Target, biofilm growth-associated repressor: MKQATDFKLDPMDAAATEAAELLKALSNPGRLRILCALVPGEMSVGDLETALGASQSYVSGQLLRLRNEGLVSCTRDGRNIRYHLADPRVRPLLERIYDIFCPVP

Starting antibody Fv: VH: QVQLVQSGAEVKKPGASVKVSCKASGYTFTFFLINWMRQAPGQGLEWMGWIWVYYGITKYADKFQGRVTFTLDTSISTAYMELSRLRSDDTAVYYCARPLGYLRLVLAYWGQGTLVTVSS VL: DVVMTQSPLSLPVTLGQPASISCRSSQSLELGDDTSYLHWYLQKPGQSPQLLIYKASNRLSGVPDRFSGSGSGTDFTLKISRVEAEDVGVYYCMQSVQLPLTFGQGTKLEIK

Folding the sequences together gives this model.
């Protein structure tokens, strides 16, 4: 049986797999809130603690997962570590999610 | 209707500080960032930074880091910009603005502007 | 910082004629869905800037359809199909792909 990715018989089949993997990575409210907080600009762990109202250990754990999934990256500036979005698909996706779930008047 | 109303014009001497207010109405104040811009006479627009009202997190443009402070009084839906150690080249109209959507950073709603004149 | 360069800086136009303003960025304003984070503002004399076009081509509600935006990547254009007296002012492009938010130098449109 030939691999589906080798044939690309239906573009939606390949797109659906990749989209589902991305959505699975976003399926945690804490991870989703971290990603949303990073849209306006990069943030330190302390900024993210404030944004989530959560402990350093929780935020650091979620950031490690997001980094391992390629969704965030960081830059070290001395003792400061600043996180930013690393996957260019995330910001436009979050903007659409926000339009749907957080409508403005 | 969304409205941002700023405090009136100010005349300051070099070395002083100025605090400009921006009162929001027509929407839930804590849902959106407030951005600050300025425009020197006859010049273009310059972004100074933003404050994330809900969280109180600030970002300042490098040029203003150390001289500008953004604060809030959420009980009266008001944002403040304070600029210290004023110089004559800080003479400008200062604007607050709210984005179109929460995450979009498209500055859709602007205050009327506050002229700050710095002269001896 | 992303540098935004507008041309022309001064644009005299006869009433009823078309106008075109160019904006060029020092780096791509596109993200993964081909969204261009480029926006157009008009500052009428004595007024605050007002948003006309967001994300290169989306006209804000209430903006006349004689205004249109186009472009992608690093090159963007604002067009006015038929200039009216109320269109007088300074036009700015702005990018929001990264901080700091940066504006073009402005294009002053005036009736000749």

The site combines helices and loops of the target. One part runs from C36 through the P40 loop to A51, and the other from P88 through a helix bearing R91, E95, Y98 and D99 to V104. In the starting design, the antibody's heavy chain (HC) reaches both parts, while its light chain (LC) lies along P88 to E95.

Antibody residues carry an HC or LC label and are numbered sequentially along each chain; unlabelled residues belong to the target. All structures and binding outcomes here are computed, and none is measured. Each variant is made from and compared with the baseline, the best design so far.

## Variant 1: HC W52V

HC W52V, in CDR-H2, is predicted to bind far more weakly than the starting design. The tryptophan rests against A37, P40 and M43, whereas the valine variant has no reliably modelled binding position. A small branched side chain probably cannot span this nonpolar patch as the broad indole ring does.

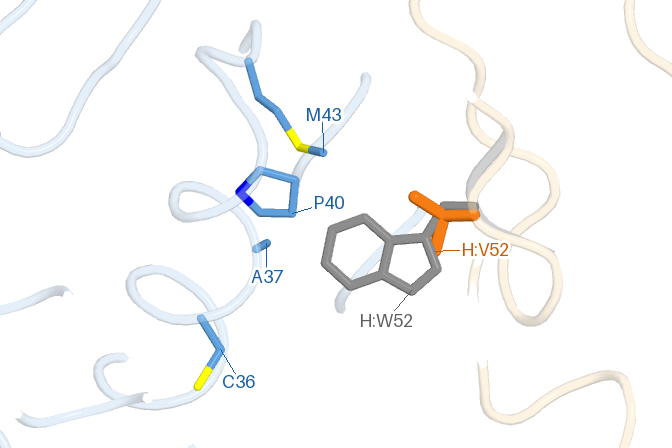
HC W52V laid onto the earlier design's pose, with the old side chain gray, the new one orange, and target C36, A37, P40 and M43 blue. Each close-up shows one of several predicted models, with close polar atoms joined by dashes; the text goes by what most predictions agree on, which may be fewer bonds.

## Variant 2: HC F32V and HC W50I

Pairing HC F32V in CDR-H1 with HC W50I in CDR-H2 makes predicted binding much weaker. In the baseline, HC F32 touches V104 and HC W50 meets P40. With both rings replaced by smaller aliphatic groups, the complex cannot be placed with confidence. Lost surface coverage is a plausible cause, but the two effects cannot be separated.

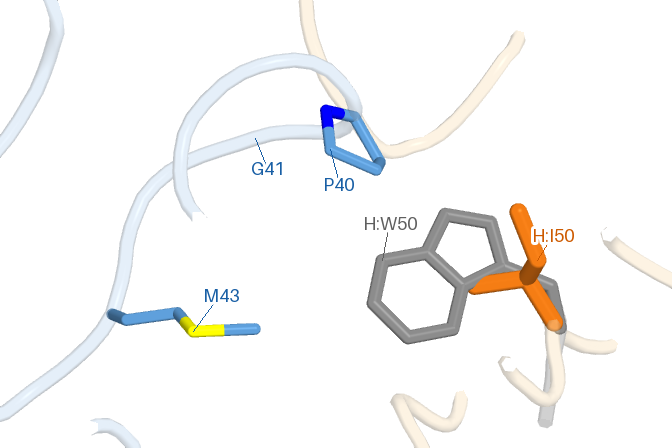
HC W50I beside target P40, G41 and M43.

## Variant 3: HC Y102R

With HC Y102R in CDR-H3, the antibody is predicted to bind far more tightly, and this becomes the baseline. The tyrosine lies against Y98; the arginine keeps that contact and also reaches target C102. Its long, flexible side chain may fit the end of this helix better than a rigid ring. No salt bridge appears, so the contacts give no direct role to its charge.

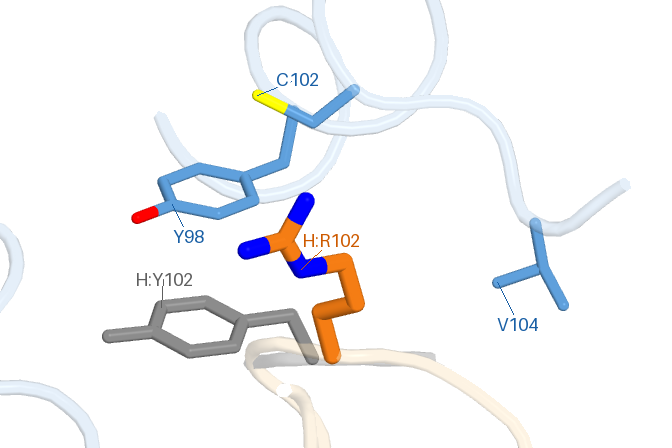
HC Y102R with target Y98, C102 and V104.

## Variant 4: HC Y55I

The CDR-H2 mutation HC Y55I weakens predicted binding. Isoleucine retains the tyrosine's contact with A51 and adds T50, but elsewhere HC W52 loses P40 and HC R102 loses target C102. The branched side chain may shift how the antibody sits, so that a local gain costs more across the interface.

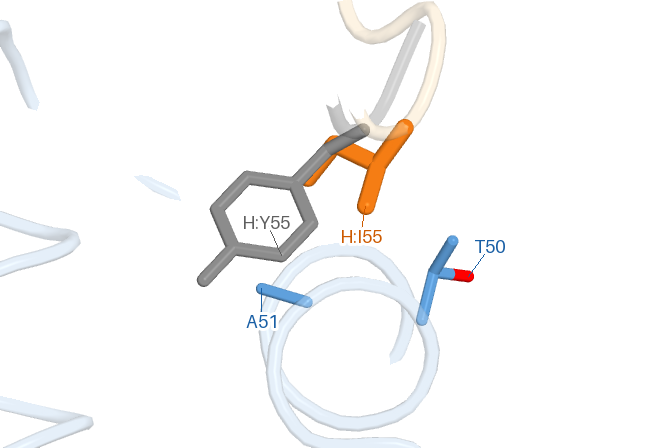
HC Y55I next to target T50 and A51.

## Variant 5: LC G32R

A variant carrying LC G32R in CDR-L1 is predicted to bind more weakly. The glycine forms a backbone-to-backbone hydrogen bond with P88, which here gives way to arginine lying against P88 and R89. Glycine allows backbone shapes that other residues find costly, and this loop may benefit from that freedom.

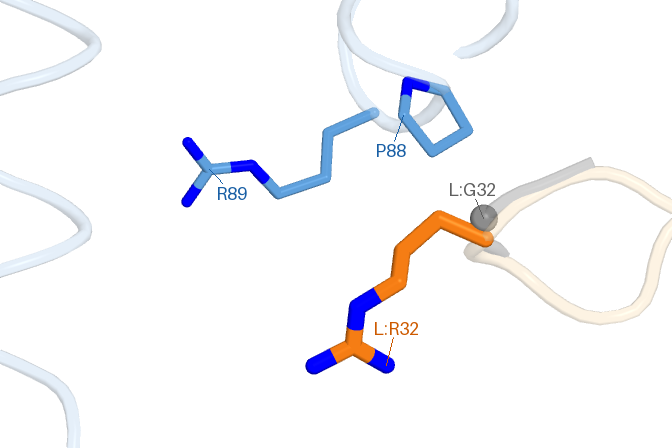
LC G32R alongside target P88 and R89.

## Variant 6: HC L103S

Predicted binding falls sharply with HC L103S in CDR-H3. The leucine nestles among C36, V39, L94 and Y98, joining the two parts of the site, and without it no dependable arrangement of the complex emerges. Serine is short and polar, so it probably leaves this hydrophobic pocket unfilled.

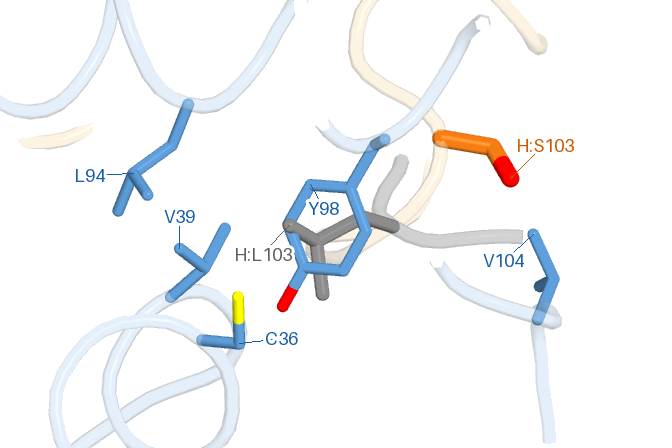
HC L103S among target C36, V39, L94, Y98 and V104.

## Variant 7: HC R102M and HC R104H

Together, the CDR-H3 mutations HC R102M and HC R104H leave predicted binding about the same, and neither is carried forward. Methionine preserves the contacts with target Y98 and C102. Histidine trades the arginine's salt bridges to E95 and D99 for a hydrogen bond to D99, while removing a close approach to the like-charged R96. Losses and gains may offset each other, though neither mutation is tested alone.

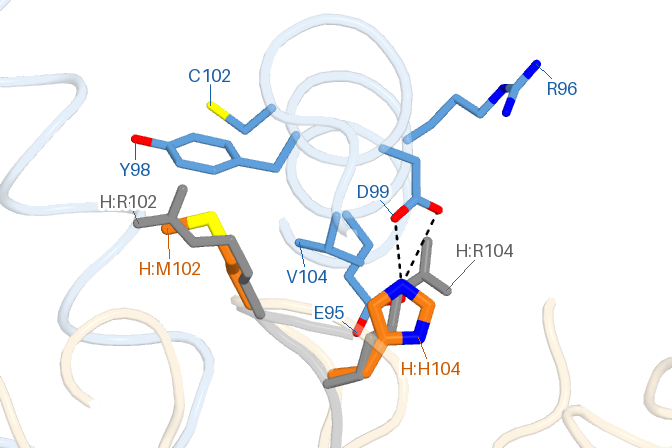
HC R102M and HC R104H with target E95, R96, Y98, D99 and C102.

## Variant 8: LC L31W

LC L31W, in CDR-L1, is predicted to bind about as tightly as the baseline, so leucine stays. Tryptophan keeps the contacts with P88, R91 and P92 and extends to L85 and D87. Further contacts appear elsewhere, including HC K59 with M43. Touching more of the target brings no evident benefit here, and the contacts do not show why.

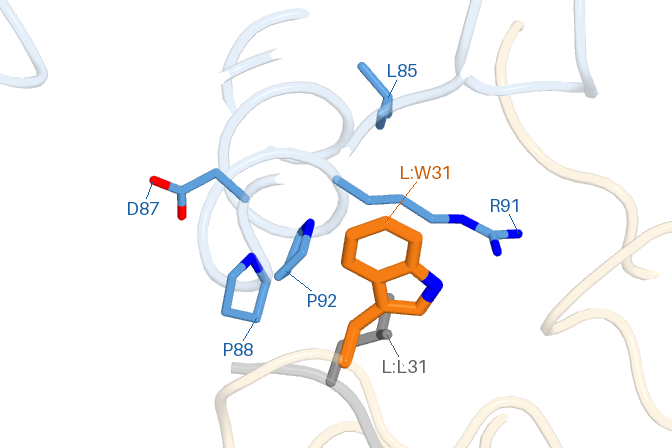
LC L31W beside target L85, D87, P88, R91 and P92.

## Variant 9: LC S96Y

LC S96Y in CDR-L3 yields a variant predicted to bind more tightly, which becomes the baseline. The serine's backbone hydrogen bond to R91 survives, and the tyrosine also leans on P40 and hydrogen bonds to its backbone. Nearby, LC L99 gains G41 while LC V97 loses its bond to R91. Tyrosine plausibly suits this spot by offering a ring to the proline and a hydroxyl to its carbonyl.

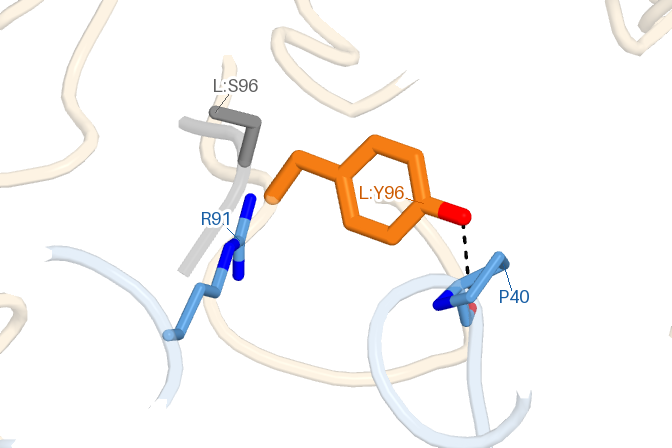
LC S96Y with target P40 and R91.

## Variant 10: HC Y54K and LC D33G

Combining HC Y54K in CDR-H2 with LC D33G in CDR-L1 tightens predicted binding, and both join the baseline. HC position 54 has no consistent target contact before or after. The LC aspartate's contact with P92 disappears, while HC W50 gains M43. A more positive antibody may suit the site's acidic residues, or glycine may relax the loop, but the contacts settle neither the cause nor which mutation matters.

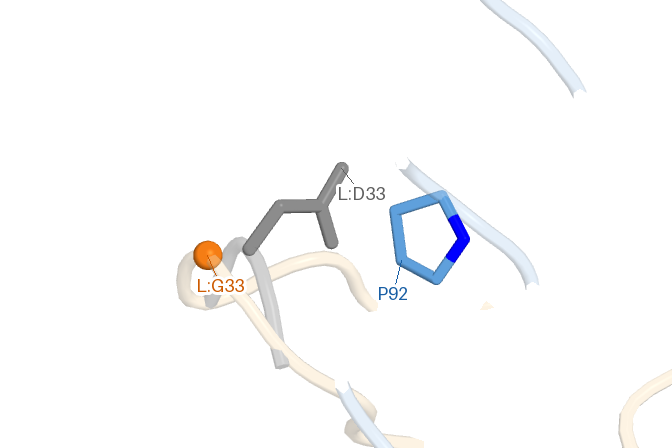
LC D33G near target P92.

## Variant 11: HC W50S

The antibody is predicted to bind more weakly with HC W50S in CDR-H2. Tryptophan covers P40 and M43, whereas serine makes no lasting contact, and neighbouring HC W52 loses A37. The large ring seems both to cover the target loop and to support the packing around it.

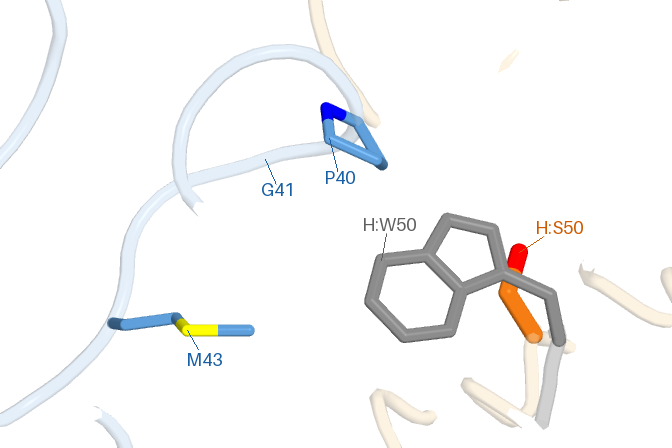
HC W50S with target P40, G41 and M43.

## Variant 12: HC W50R

At the same position, HC W50R is predicted to bind far more weakly than the baseline. Arginine only grazes P40 and no longer meets M43. HC K59 also loses its hydrogen bond to the E42 backbone and its salt bridge to D47, and LC L99 leaves G41. A bulky charged group beside this nonpolar patch appears more disruptive than a gap.

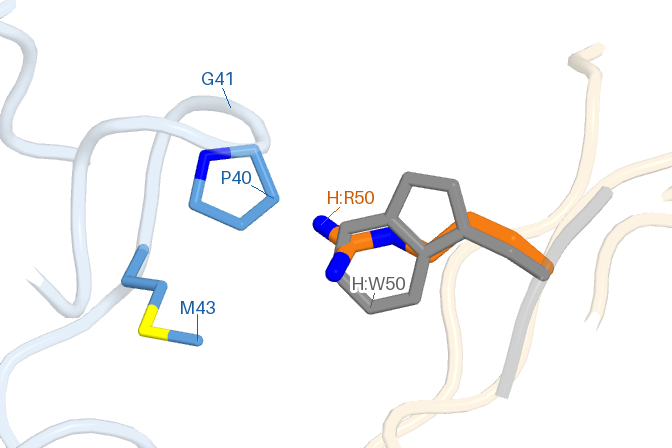
HC W50R beside target P40, G41 and M43.

## Variant 13: HC L103S

Made on the current baseline, HC L103S is predicted to bind more weakly. Serine still touches E95 and Y98 but gives up the leucine's contacts with C36, V39 and L94, supporting the idea of an unfilled pocket. The penalty is milder than in variant 6, perhaps because the mutations adopted since then help hold the complex in place.

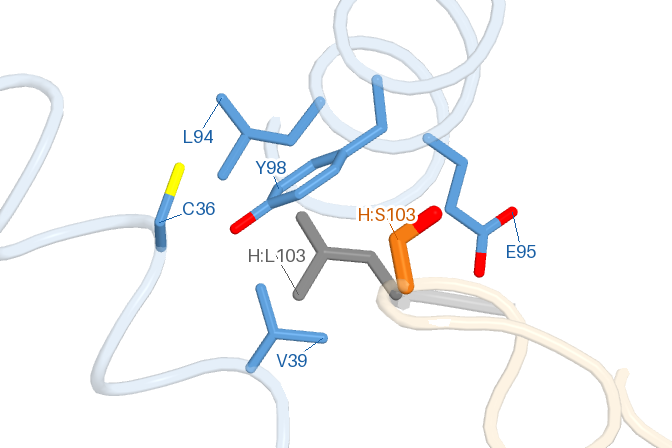
HC L103S among target C36, V39, L94, E95 and Y98.

## Variant 14: HC F32I and LC G32R

HC F32I in CDR-H1 and LC G32R in CDR-L1 together weaken predicted binding. Isoleucine keeps the contact with V104, and arginine adds packing against P88 and R89, but HC W50 loses M43. Variant 5 makes LC G32R a likely contributor without clearing HC F32I. The backbone bond to P88 persists this time, so its loss cannot explain both results.

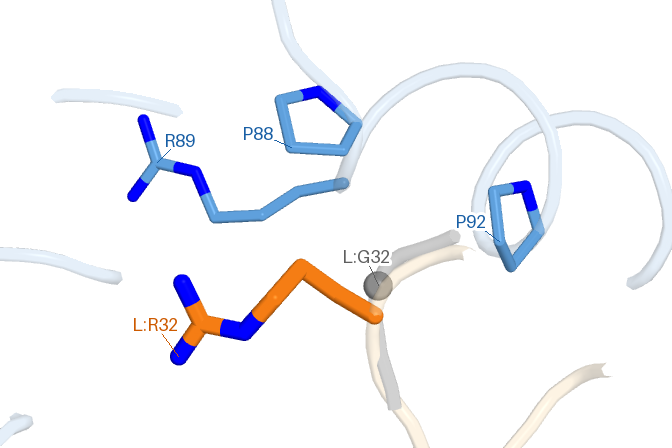
LC G32R next to target P88, R89 and P92.

## Variant 15: HC R102Y and LC Y96S

HC R102Y and LC Y96S restore the starting residues in CDR-H3 and CDR-L3, and the variant is predicted to bind more weakly. Either HC residue touches Y98. The LC serine gives up the packing and hydrogen bond at P40, although LC V97 regains R91 and LC T35 meets P92. The result agrees with variants 3 and 9, but the contacts here do not explain arginine's advantage.

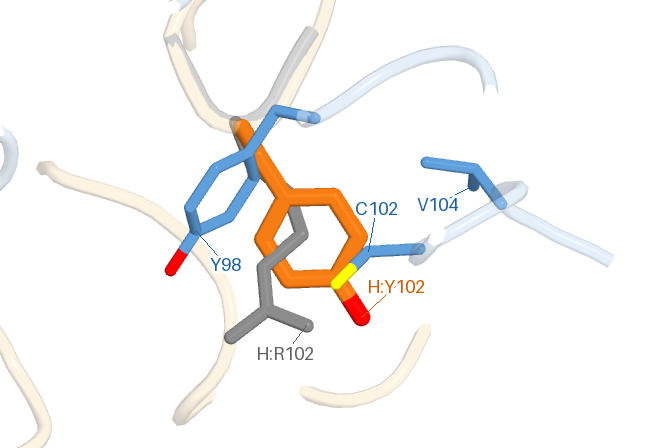
HC R102Y with target Y98, C102 and V104.

## Variant 16: HC I57R

Predicted binding weakens with HC I57R in CDR-H2. Isoleucine lies across M43, D47 and T50, while arginine engages only D47, forming a salt bridge. HC K59 loses its own bridge to D47, HC W50 loses M43, and LC L99 loses G41. The new ion pair seems merely to replace an existing one, at the expense of packing.

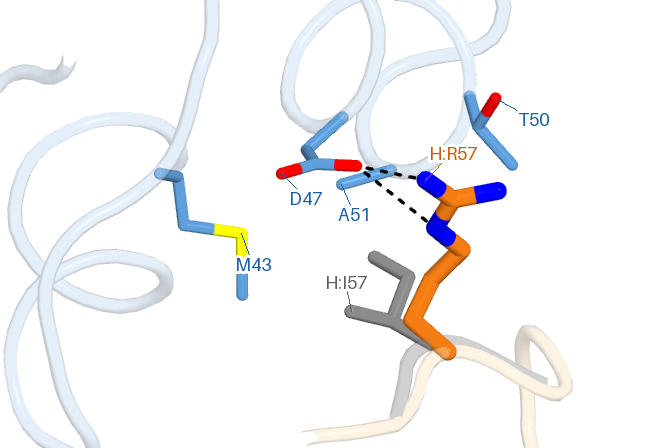
HC I57R alongside target M43, D47, T50 and A51.

## Variant 17: LC L31A

LC L31A in CDR-L1 leaves predicted binding essentially unchanged and is not adopted. Alanine keeps P88 and P92 but no longer reaches R91, while HC R102 picks up V104. Since tryptophan also fares about as well as leucine, side-chain size appears to matter little here.

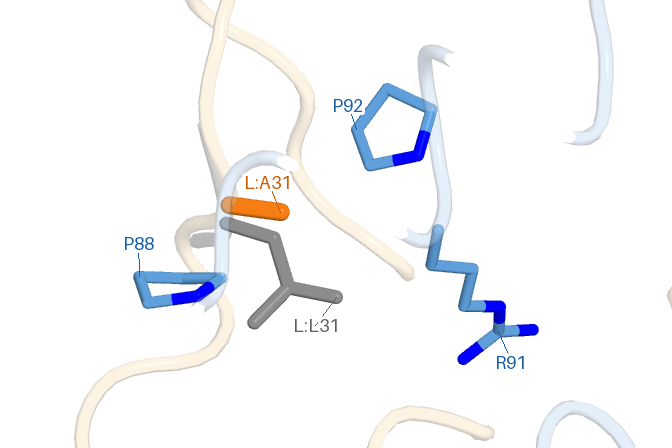
LC L31A beside target P88, R91 and P92.

## Variant 18: HC F32Y

With HC F32Y in CDR-H1, the antibody is predicted to bind about as tightly as before, and the baseline stands. Phenylalanine rests on V104, whereas tyrosine just brushes it. Close packing against this valine may therefore contribute little.

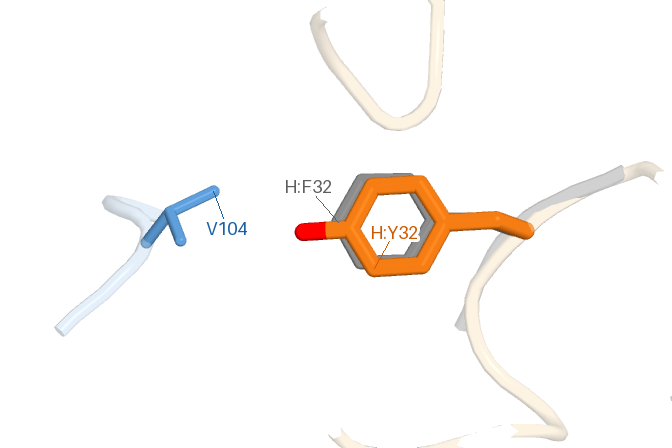
HC F32Y near target V104.

## The best design

The best design is variant 10, which carries HC Y54K, HC Y102R, LC D33G and LC S96Y. It is predicted to bind far more tightly than the start, and its interface is modelled with confidence.

Its sequence: VH: QVQLVQSGAEVKKPGASVKVSCKASGYTFTFFLINWMRQAPGQGLEWMGWIWVKYGITKYADKFQGRVTFTLDTSISTAYMELSRLRSDDTAVYYCARPLGRLRLVLAYWGQGTLVTVSS VL: DVVMTQSPLSLPVTLGQPASISCRSSQSLELGGDTSYLHWYLQKPGQSPQLLIYKASNRLSGVPDRFSGSGSGTDFTLKISRVEAEDVGVYYCMQYVQLPLTFGQGTKLEIK

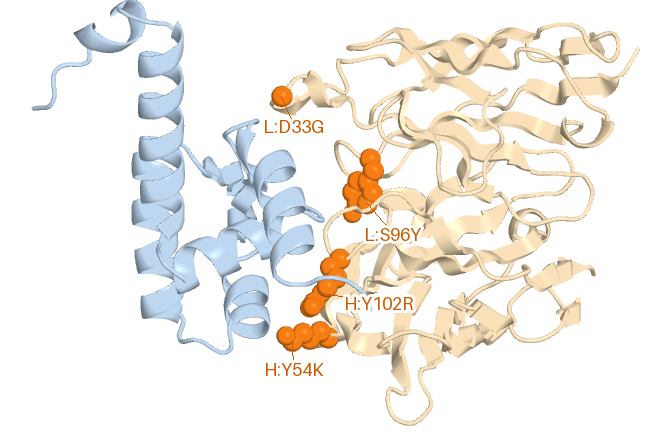
The whole final complex, with the target pale blue, the antibody pale orange, and side chains that differ from the start as orange spheres.

## What the target wants

The predictions favor aromatic cover around the P40 loop, with HC W50 and HC W52 over P40 and M43, and LC Y96 adding a ring and a hydrogen bond at P40. They also favor hydrophobic side chains at HC L103, in the pocket formed by C36, V39, L94 and Y98, and at HC I57, across M43 and T50. Beside Y98, HC R102 is preferred to tyrosine; methionine may also serve, though it appears only in a paired mutation.

Around this core, the modelled complex pairs positive side chains with target acids: HC K59 with D47, HC R104 with D99, and LC K55 with E95. None of these positions is tested alone, and HC K54 and LC G33 are likewise supported only as a pair. Glycine is favored over arginine at LC position 32, next to P88. LC position 31 accepts small or large nonpolar residues, and HC position 32 accepts phenylalanine or tyrosine.

The predictions argue against shrinking either HC tryptophan or HC L103, placing arginine at HC position 50 or 57, and exchanging HC Y55 for isoleucine. They favor preserving the existing packing over adding a contact or salt bridge that disturbs it.